The target is an IrrE N-terminal-like domain-containing protein from Enterococcus, possibly a single domain of it.

Target sequence: MEIVDLIRSLKKKFGTTDPFVLCEYLNIEVKYVDFLDNPRGRYDTILGDKIIFLSNKIKDSNDRFFICGHELGHGILHSDIASYYSLNSHSKSKTEREANQFSSLLIKELYFEDHDQYPSTVNELSSLYGLPEEYFYFLKTEKAEQCSNTDQLNAPLF

Starting minibinder sequence: SDEEEEEYERILGEEAAKDFPNILKEFPEQAEDFIEELEEEFEEEGGGEDEEEEEEFEEFLAEEIEEHARQLGGMLEFIWERVEERL

Modelled complex:
């Protein structure tokens, strides 16, 4: 299942792409802790409980949305592979890429949910939801796959 | 009741034992990979020829190791608290 299809399914099933609300529906605990600073988030299964740890430093930051979405991506896409089984460099690089793509697309849909339109610029996603600039290309790749003419190569950020 | 309580504690201890080995293995391996990446980046930039640059890198590396150790300590404390809550 492609990540775009997964996000569409989550929105259909739960009515939202807010990562914190999705965690509630999926029985994933979100806990802010002082021992994390880099990375600022981490997904773990502890004593059978699904937990996303987030740094206390981002508790009041819009960055929490992208970071929570990233860890949620691990919980949904990579939970069948224990984190220690996915530590080889190729598997780790792929799973991190997938989590970043998941969170980027999730955040794009969250913006639509909050504003009834897609953002006019990708900088809105960065400022409101913490989407890093290096992941903007995930939004273009999705649109380019749906586009069949050149006029959309420069316009379809959304 | 005493026998039931002892059985519950044994089961909970077995569950906790599964989490400790994974966490202990995962954090050191992540720290080693991270340190290796930083050392490779430092060498690619021509590092180690300037004594001042080497000292700055060593301080940075020490800070990163300390941060990873703090994360391990926090995770172990969290697991311990959850075991206590279930007892």
């Amino acid at each position: 299942m492609e990540i775009v299809d997964l996000i569409r399914s989550l929105k259909k099933k739960f009515g939202t792409t807010d990562p914190f609300v999705l965690c509630e529906y999926l029985n994933i605990e979100v806990k802010y802790v002082d021992f994390l600073d880099n990375p600022r988030g981490r997904y773990d299964t502890i004593l059978g409980d699904k937990i996303i740890f987030l740094s206390n430093k981002i508790k009041d930051s819009n960055d929490r949305f992208f970071i929570c979405g990233h860890e949620l991506g691990h919980g949904i896409l990579h939970s069948d592979i224990a984190s220690y089984y996915s530590l080889n460099s190729h598997s780790k690089s792929k799973t991190e890429r997938e989590a970043n793509q998941f969170s980027s697309l999730l955040i794009k849909e969250l913006y639509f949910e909050d504003h009834d339109q897609y953002p006019s610029t990708v900088n809105e996603l960065s400022s409101l939801y913490g989407l890093p600039e290096e992941y903007f290309y995930f939004l273009k790749t999705e649109k380019a796959e749906q586009c069949s003419n050149t006029d959309q190569l420069n316009a379809p950020l959304f | 009741s005493d026998e039931e309580e002892e059985e519950y504690e044994r089961i909970l201890g077995e569950e906790a034992a599964k989490d400790f080995p994974n966490i202990l293995k995962e954090f050191p391996e992540q720290a080693e990979d991270f340190i290796e990446e930083l050392e490779e980046e430092f060498e690619e930039e021509g590092g180690g020829e300037d004594e001042e640059e080497e000292e700055e890198f060593e301080e940075f590396l020490a800070e990163e190791i300390e941060e990873h150790a703090r994360q391990l300590g926090g995770m172990l404390e969290f697991i311990w608290e959850r075991v206590e809550e279930r007892l």

All structures and binding changes described here come from computation, not from experiment.

The first variant, E26R+Q71N, leaves predicted affinity about the same. In binder helix 1, Glu26 forms a salt bridge with target Arg42 but lies near the like-charged Asp44. Arginine reverses this arrangement, pairing with Asp44 while facing Arg42, and trades a hydrogen bond to target Ser83 for packing on Tyr84. In helix 2, Asn71 keeps the hydrogen bond to the target's Asn38 backbone but loses contact with Leu36. Neither edit is kept.

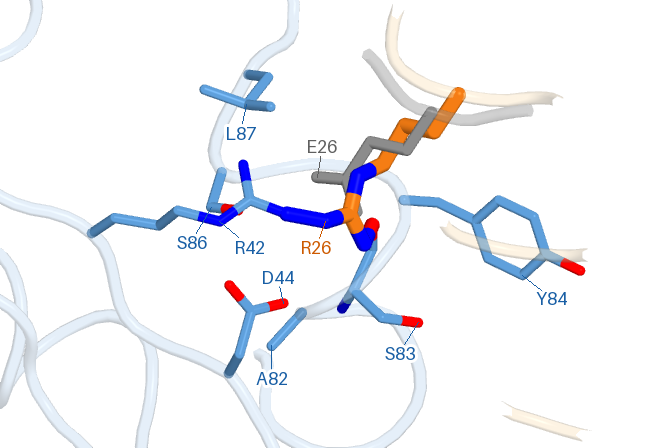
E26R near Arg42, Asp44, Ser83 and Tyr84, with the old side chain in gray, the new one in orange and target residues in blue. Throughout, dashed lines are the polar contacts of just the one model drawn; only those that persist from model to model count as bonds in the text.

E67L is not expected to change affinity appreciably. Glu67, in binder helix 2, sits near target Asp37, and leucine removes that pairing of negative charges without finding a lasting contact of its own. The repulsion may cost little, and the starting design stays.

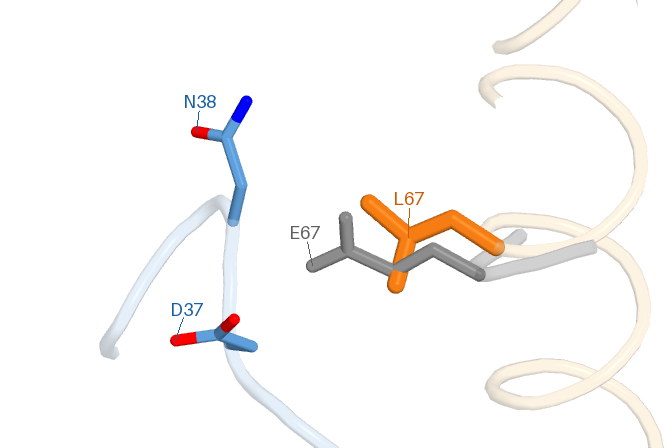
E67L beside target Asp37 and Asn38.

E67D+R86K is predicted to strengthen binding. The shorter Asp67 sits clear of target Asp37 in this model. At the end of helix 2, Lys86 retains arginine's salt bridge with target Asp49 and its contact with Leu47, though not the hydrogen bond to the Leu47 backbone. Binder Arg82 now also rests against Leu47. The gain cannot be assigned to either edit, and both go into the best design so far.

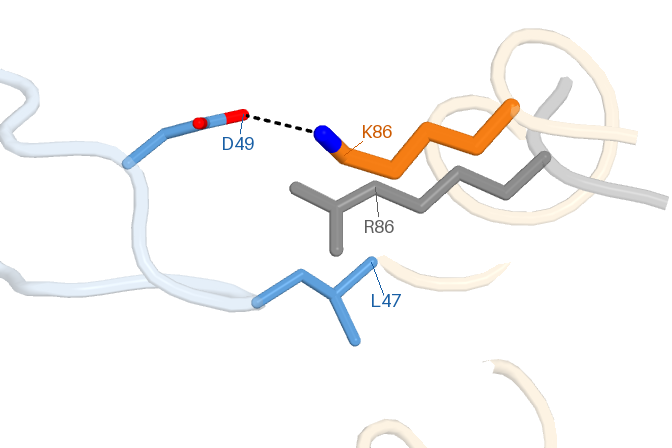
R86K beside target Leu47 and Asp49.

With F27Y, predicted affinity is much lower. Phe27, in binder helix 1, lies against target Arg42, whereas the tyrosine variant cannot be placed reliably on the target. The site may lack room or a partner for the added hydroxyl, but there are no new contacts to test that idea against. Phe27 stays.

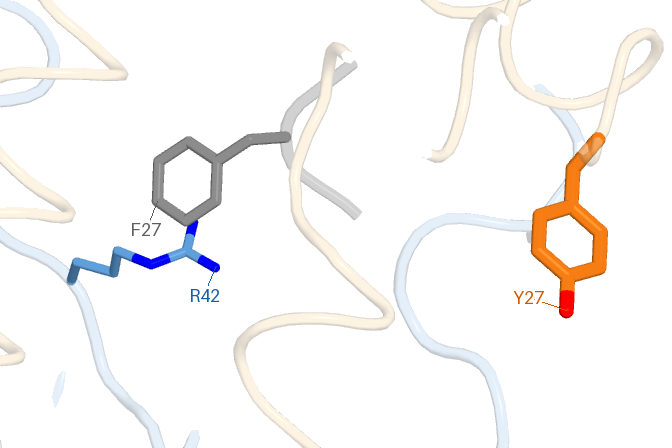
F27Y near target Arg42, with the variant overlaid on the earlier design's pose.

R70K makes little difference to predicted binding. Both residues at this helix 2 position lean on target Phe35, which suggests that either long side chain can cover the ring. The edit is dropped.

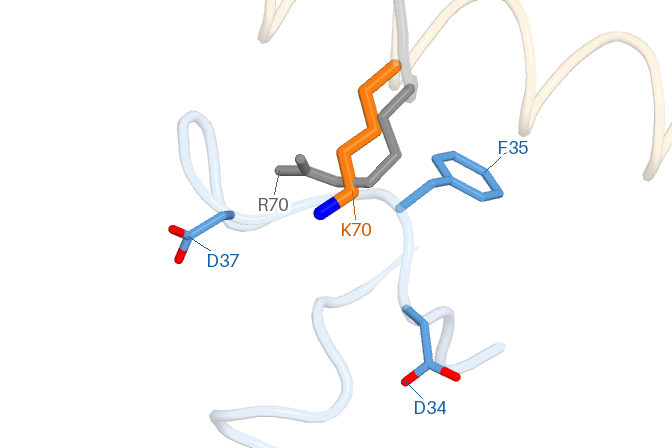
R70K near target Asp34, Phe35 and Asp37.

For Q30N+R70K, predicted affinity is also essentially unchanged. Gln30, in binder helix 1, only grazes target Arg42, and asparagine has no persistent contact. Lys70 just brushes target Asp34 and Phe35. Binder Phe27 comes away from Arg42, and binder Asp33 loses its salt bridge with target Lys92. The contacts do not explain why these losses cost so little. The pair is not adopted.

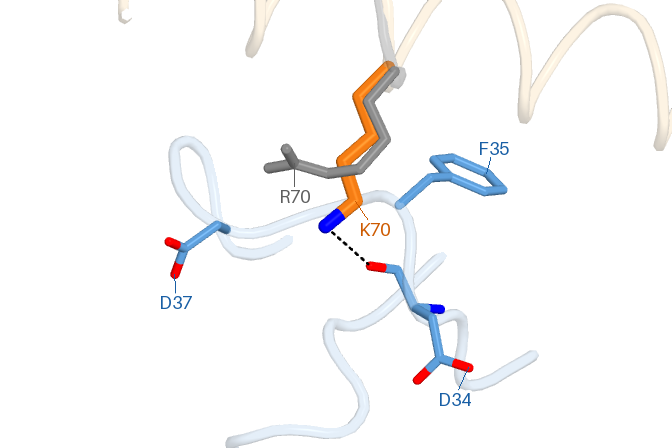
R70K, made together with Q30N, near target Asp34, Phe35 and Asp37.

F78L is expected to reduce affinity. From binder helix 2, Phe78 covers Lys31, Ile46, Ile51 and Phe53, a largely nonpolar patch on the target's strands. The leucine variant has no dependable binding pose. A smaller aliphatic side chain probably cannot span the patch as the ring does, and Phe78 is retained.

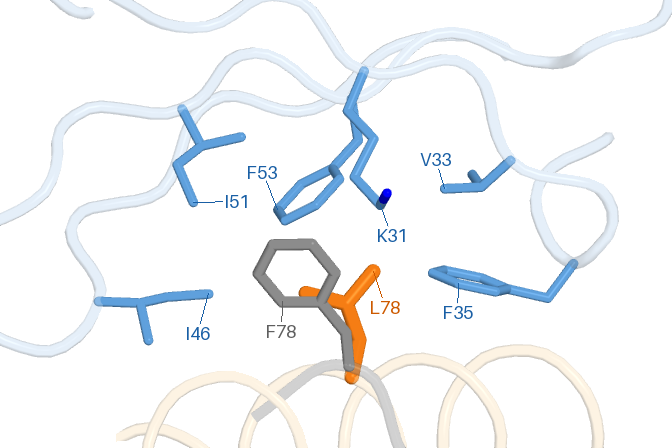
F78L among target Lys31, Ile46, Ile51 and Phe53.

Q71A is predicted to improve binding. Binder Gln71 contacts target Leu36 and hydrogen-bonds to the Asn38 backbone, while alanine makes only light contact with Phe35 and Leu36. Meanwhile, binder Arg70 gains a salt bridge with target Asp37. A small residue may let helix 2 settle better against this loop, and alanine also favors helical structure. The edit is carried forward.

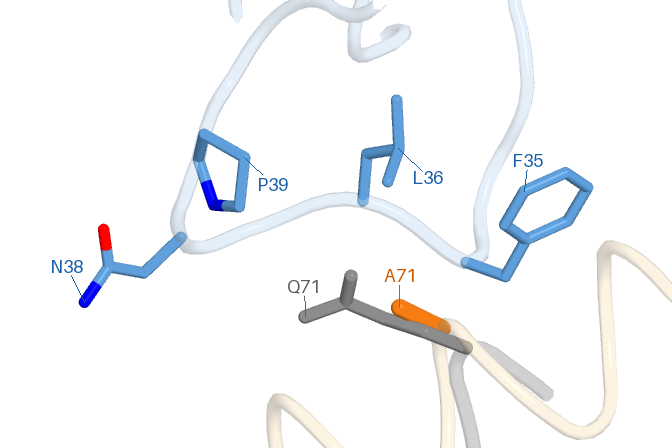
Q71A beside target Phe35, Leu36 and Asn38.

Predicted affinity is higher with N22R. Asn22, in binder helix 1, has no regular partner on the target. Arginine reaches across to form a salt bridge with Asp44 and a hydrogen bond to the Thr45 backbone. These gains appear to outweigh its proximity to the target's positive Arg42, and Arg22 joins the best design so far.

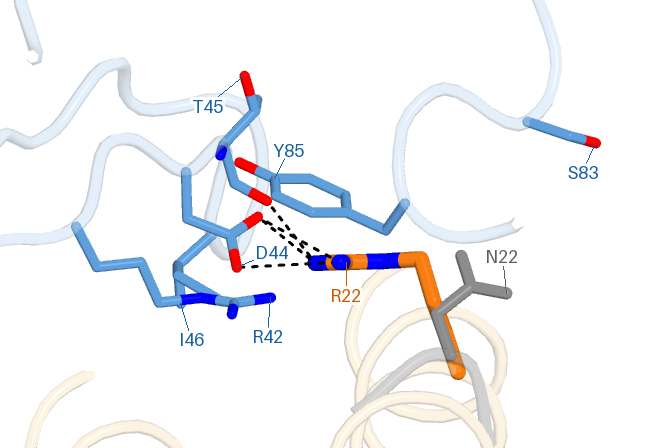
N22R near target Arg42, Asp44 and Thr45.

Q30N on its own is predicted to weaken binding sharply. In the best design so far, Gln30 hydrogen-bonds to target Arg42, and asparagine, one methylene shorter, does not. Binder Phe27 also leaves Arg42, and the salt bridges from binder Asp33 to target Lys92 and from binder Arg70 to target Asp37 disappear. Binder Met75 picks up contacts with Arg42 and Asp44, suggesting a shifted pose. The edit may have been tolerated earlier because Gln30 had not yet formed its hydrogen bond. Glutamine stays.

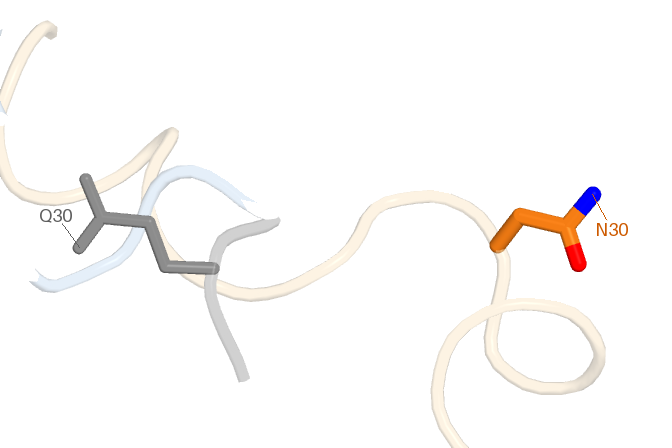
Q30N, with the old binder overlaid on the new pose and no target residue near enough to draw.

F27Y, made now on the best design so far, is again expected to reduce affinity greatly. In place of the contact between Phe27 and target Arg42, there is once more no trustworthy model of the complex. The same result in two backgrounds suggests that the hydroxyl is poorly tolerated here, and the edit is discarded.

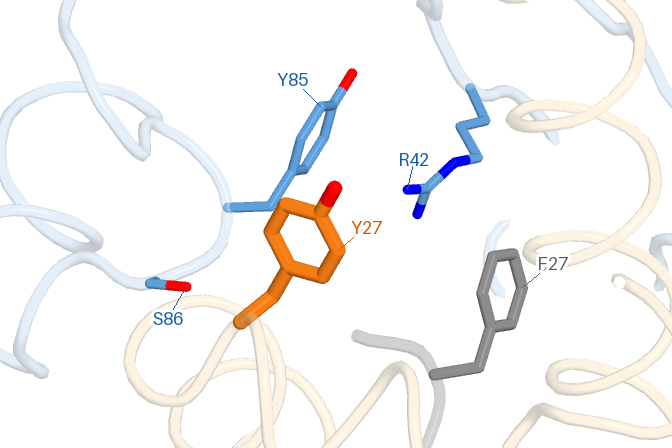
F27Y near target Arg42, Tyr85 and Ser86, with the variant overlaid on the earlier design's pose.

D67E has almost no effect on predicted affinity. Binder Asp67 now lies close to target Asp37, and glutamate does too. Together with the leucine result, this suggests that position 67 matters little, and it hints that the earlier paired gain owed more to Lys86. Asp67 remains.

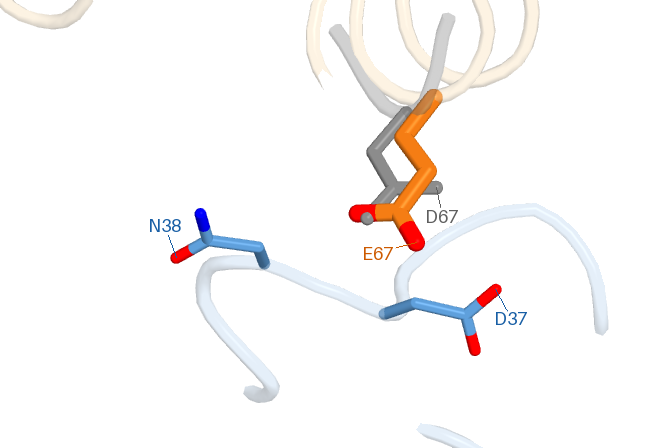
D67E beside target Asp37 and Asn38.

Q30N+V83L is predicted to impair binding. In binder helix 2, Leu83 touches target Leu47 just as valine does. Asn30 again lacks the hydrogen bond to target Arg42, the Phe27 and Asp33 contacts are again lost, and Met75 moves onto Arg42. The resemblance to Q30N alone points to that edit as the likely cause, while the effect of V83L is uncertain. Neither is kept.

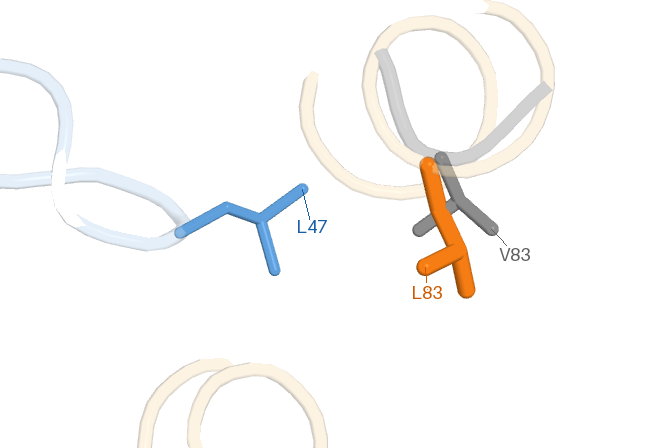
V83L, made together with Q30N, beside target Leu47.

Q30W+M75F gives lower predicted affinity. Trp30 gives up the hydrogen bond to target Arg42 and only skims Lys92. In helix 2, Phe75 keeps methionine's contacts with target Phe35 and Phe53, loses Ile46, and adds Leu36 and Arg42. Binder Asp67 gains contact with target Asn38, but Phe27 loses Arg42. Disturbing the residues around Arg42 is a plausible cause, though the two edits cannot be separated. Both are dropped.

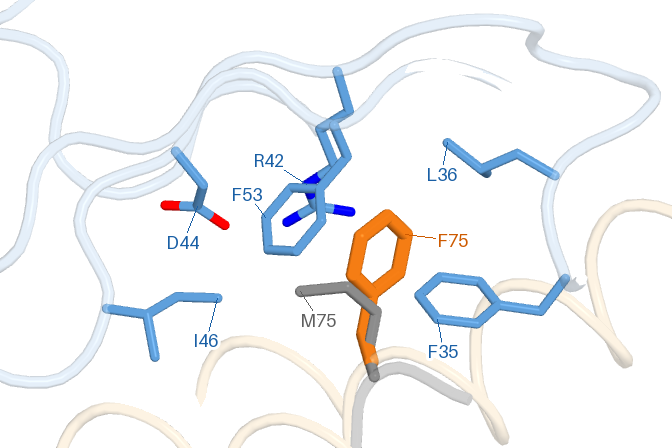
M75F, made together with Q30W, among target Phe35, Leu36, Arg42, Ile46 and Phe53.

E15R+G74K is expected to enhance affinity. In binder helix 1, Glu15 simply rests on target Leu47, whereas arginine also hydrogen-bonds to its backbone and contacts Gly48. In helix 2, Gly74 hardly meets target Phe35, and lysine lays its side chain against the ring. Binder Ala71 now packs on Phe35 too, binder Phe34 meets target Asn38, and binder His68 hydrogen-bonds to the Asn38 backbone. In exchange, Arg70 leaves target Phe35 and Asp37, and Arg82 leaves Leu47. Either edit or both could account for the gain, and both are kept.

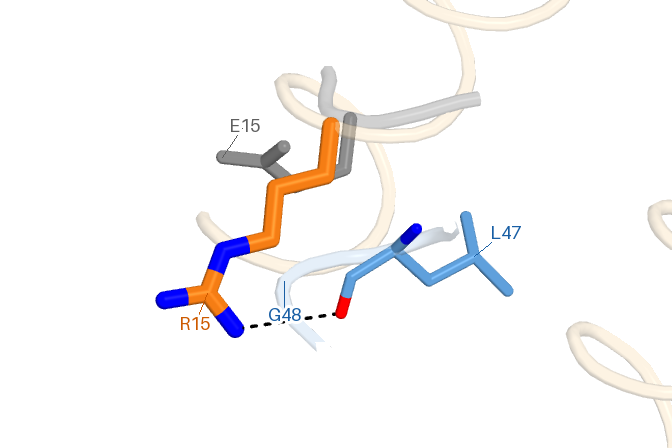
E15R, made together with G74K, beside target Leu47 and Gly48.

The best design overall is E15R+N22R+E67D+Q71A+G74K+R86K. Its interface is modelled with confidence, and its predicted affinity is far higher than that of the starting design.

Final sequence: SDEEEEEYERILGERAAKDFPRILKEFPEQAEDFIEELEEEFEEEGGGEDEEEEEEFEEFLAEEIEDHARALGKMLEFIWERVEEKL

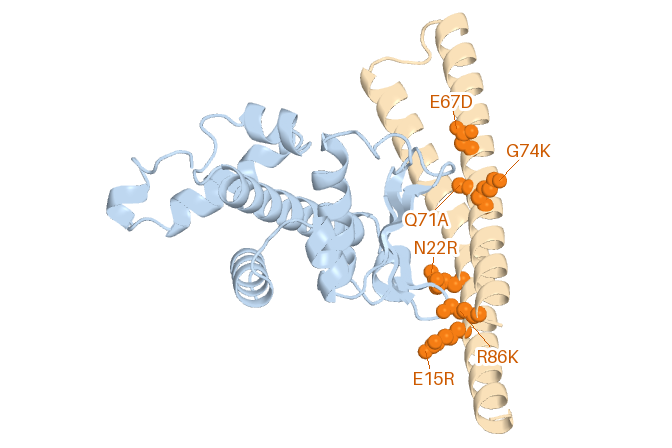
The final complex, with the target in pale blue, the binder in pale orange and the side chains that differ from the start as orange spheres.

Against this target, the predictions favor a nonpolar center on helix 2. Phe78 covers target Ile46, Ile51 and Phe53, flanked by Met75 and Ile79. At target Phe35, they favor a small residue at binder position 71, with Lys74 alongside it. Target Leu47 is surrounded by binder Leu12, Arg15, Ile79, Val83 and Lys86, with Arg15 and Asp19 hydrogen-bonding to its backbone.

Around this center, the favored polar side chains are long enough to reach their partners. Binder Arg22 pairs with target Asp44, and Glu26, Phe27 and Gln30 gather around target Arg42. Further salt bridges join binder Asp33, Arg82 and Lys86 to target Lys92, Glu29 and Asp49, respectively.

The predictions argue against tyrosine at binder position 27, leucine at 78, and replacing Gln30 once it is hydrogen-bonded to Arg42. The substitutions tried at position 67, and lysine at 70, appear to offer little.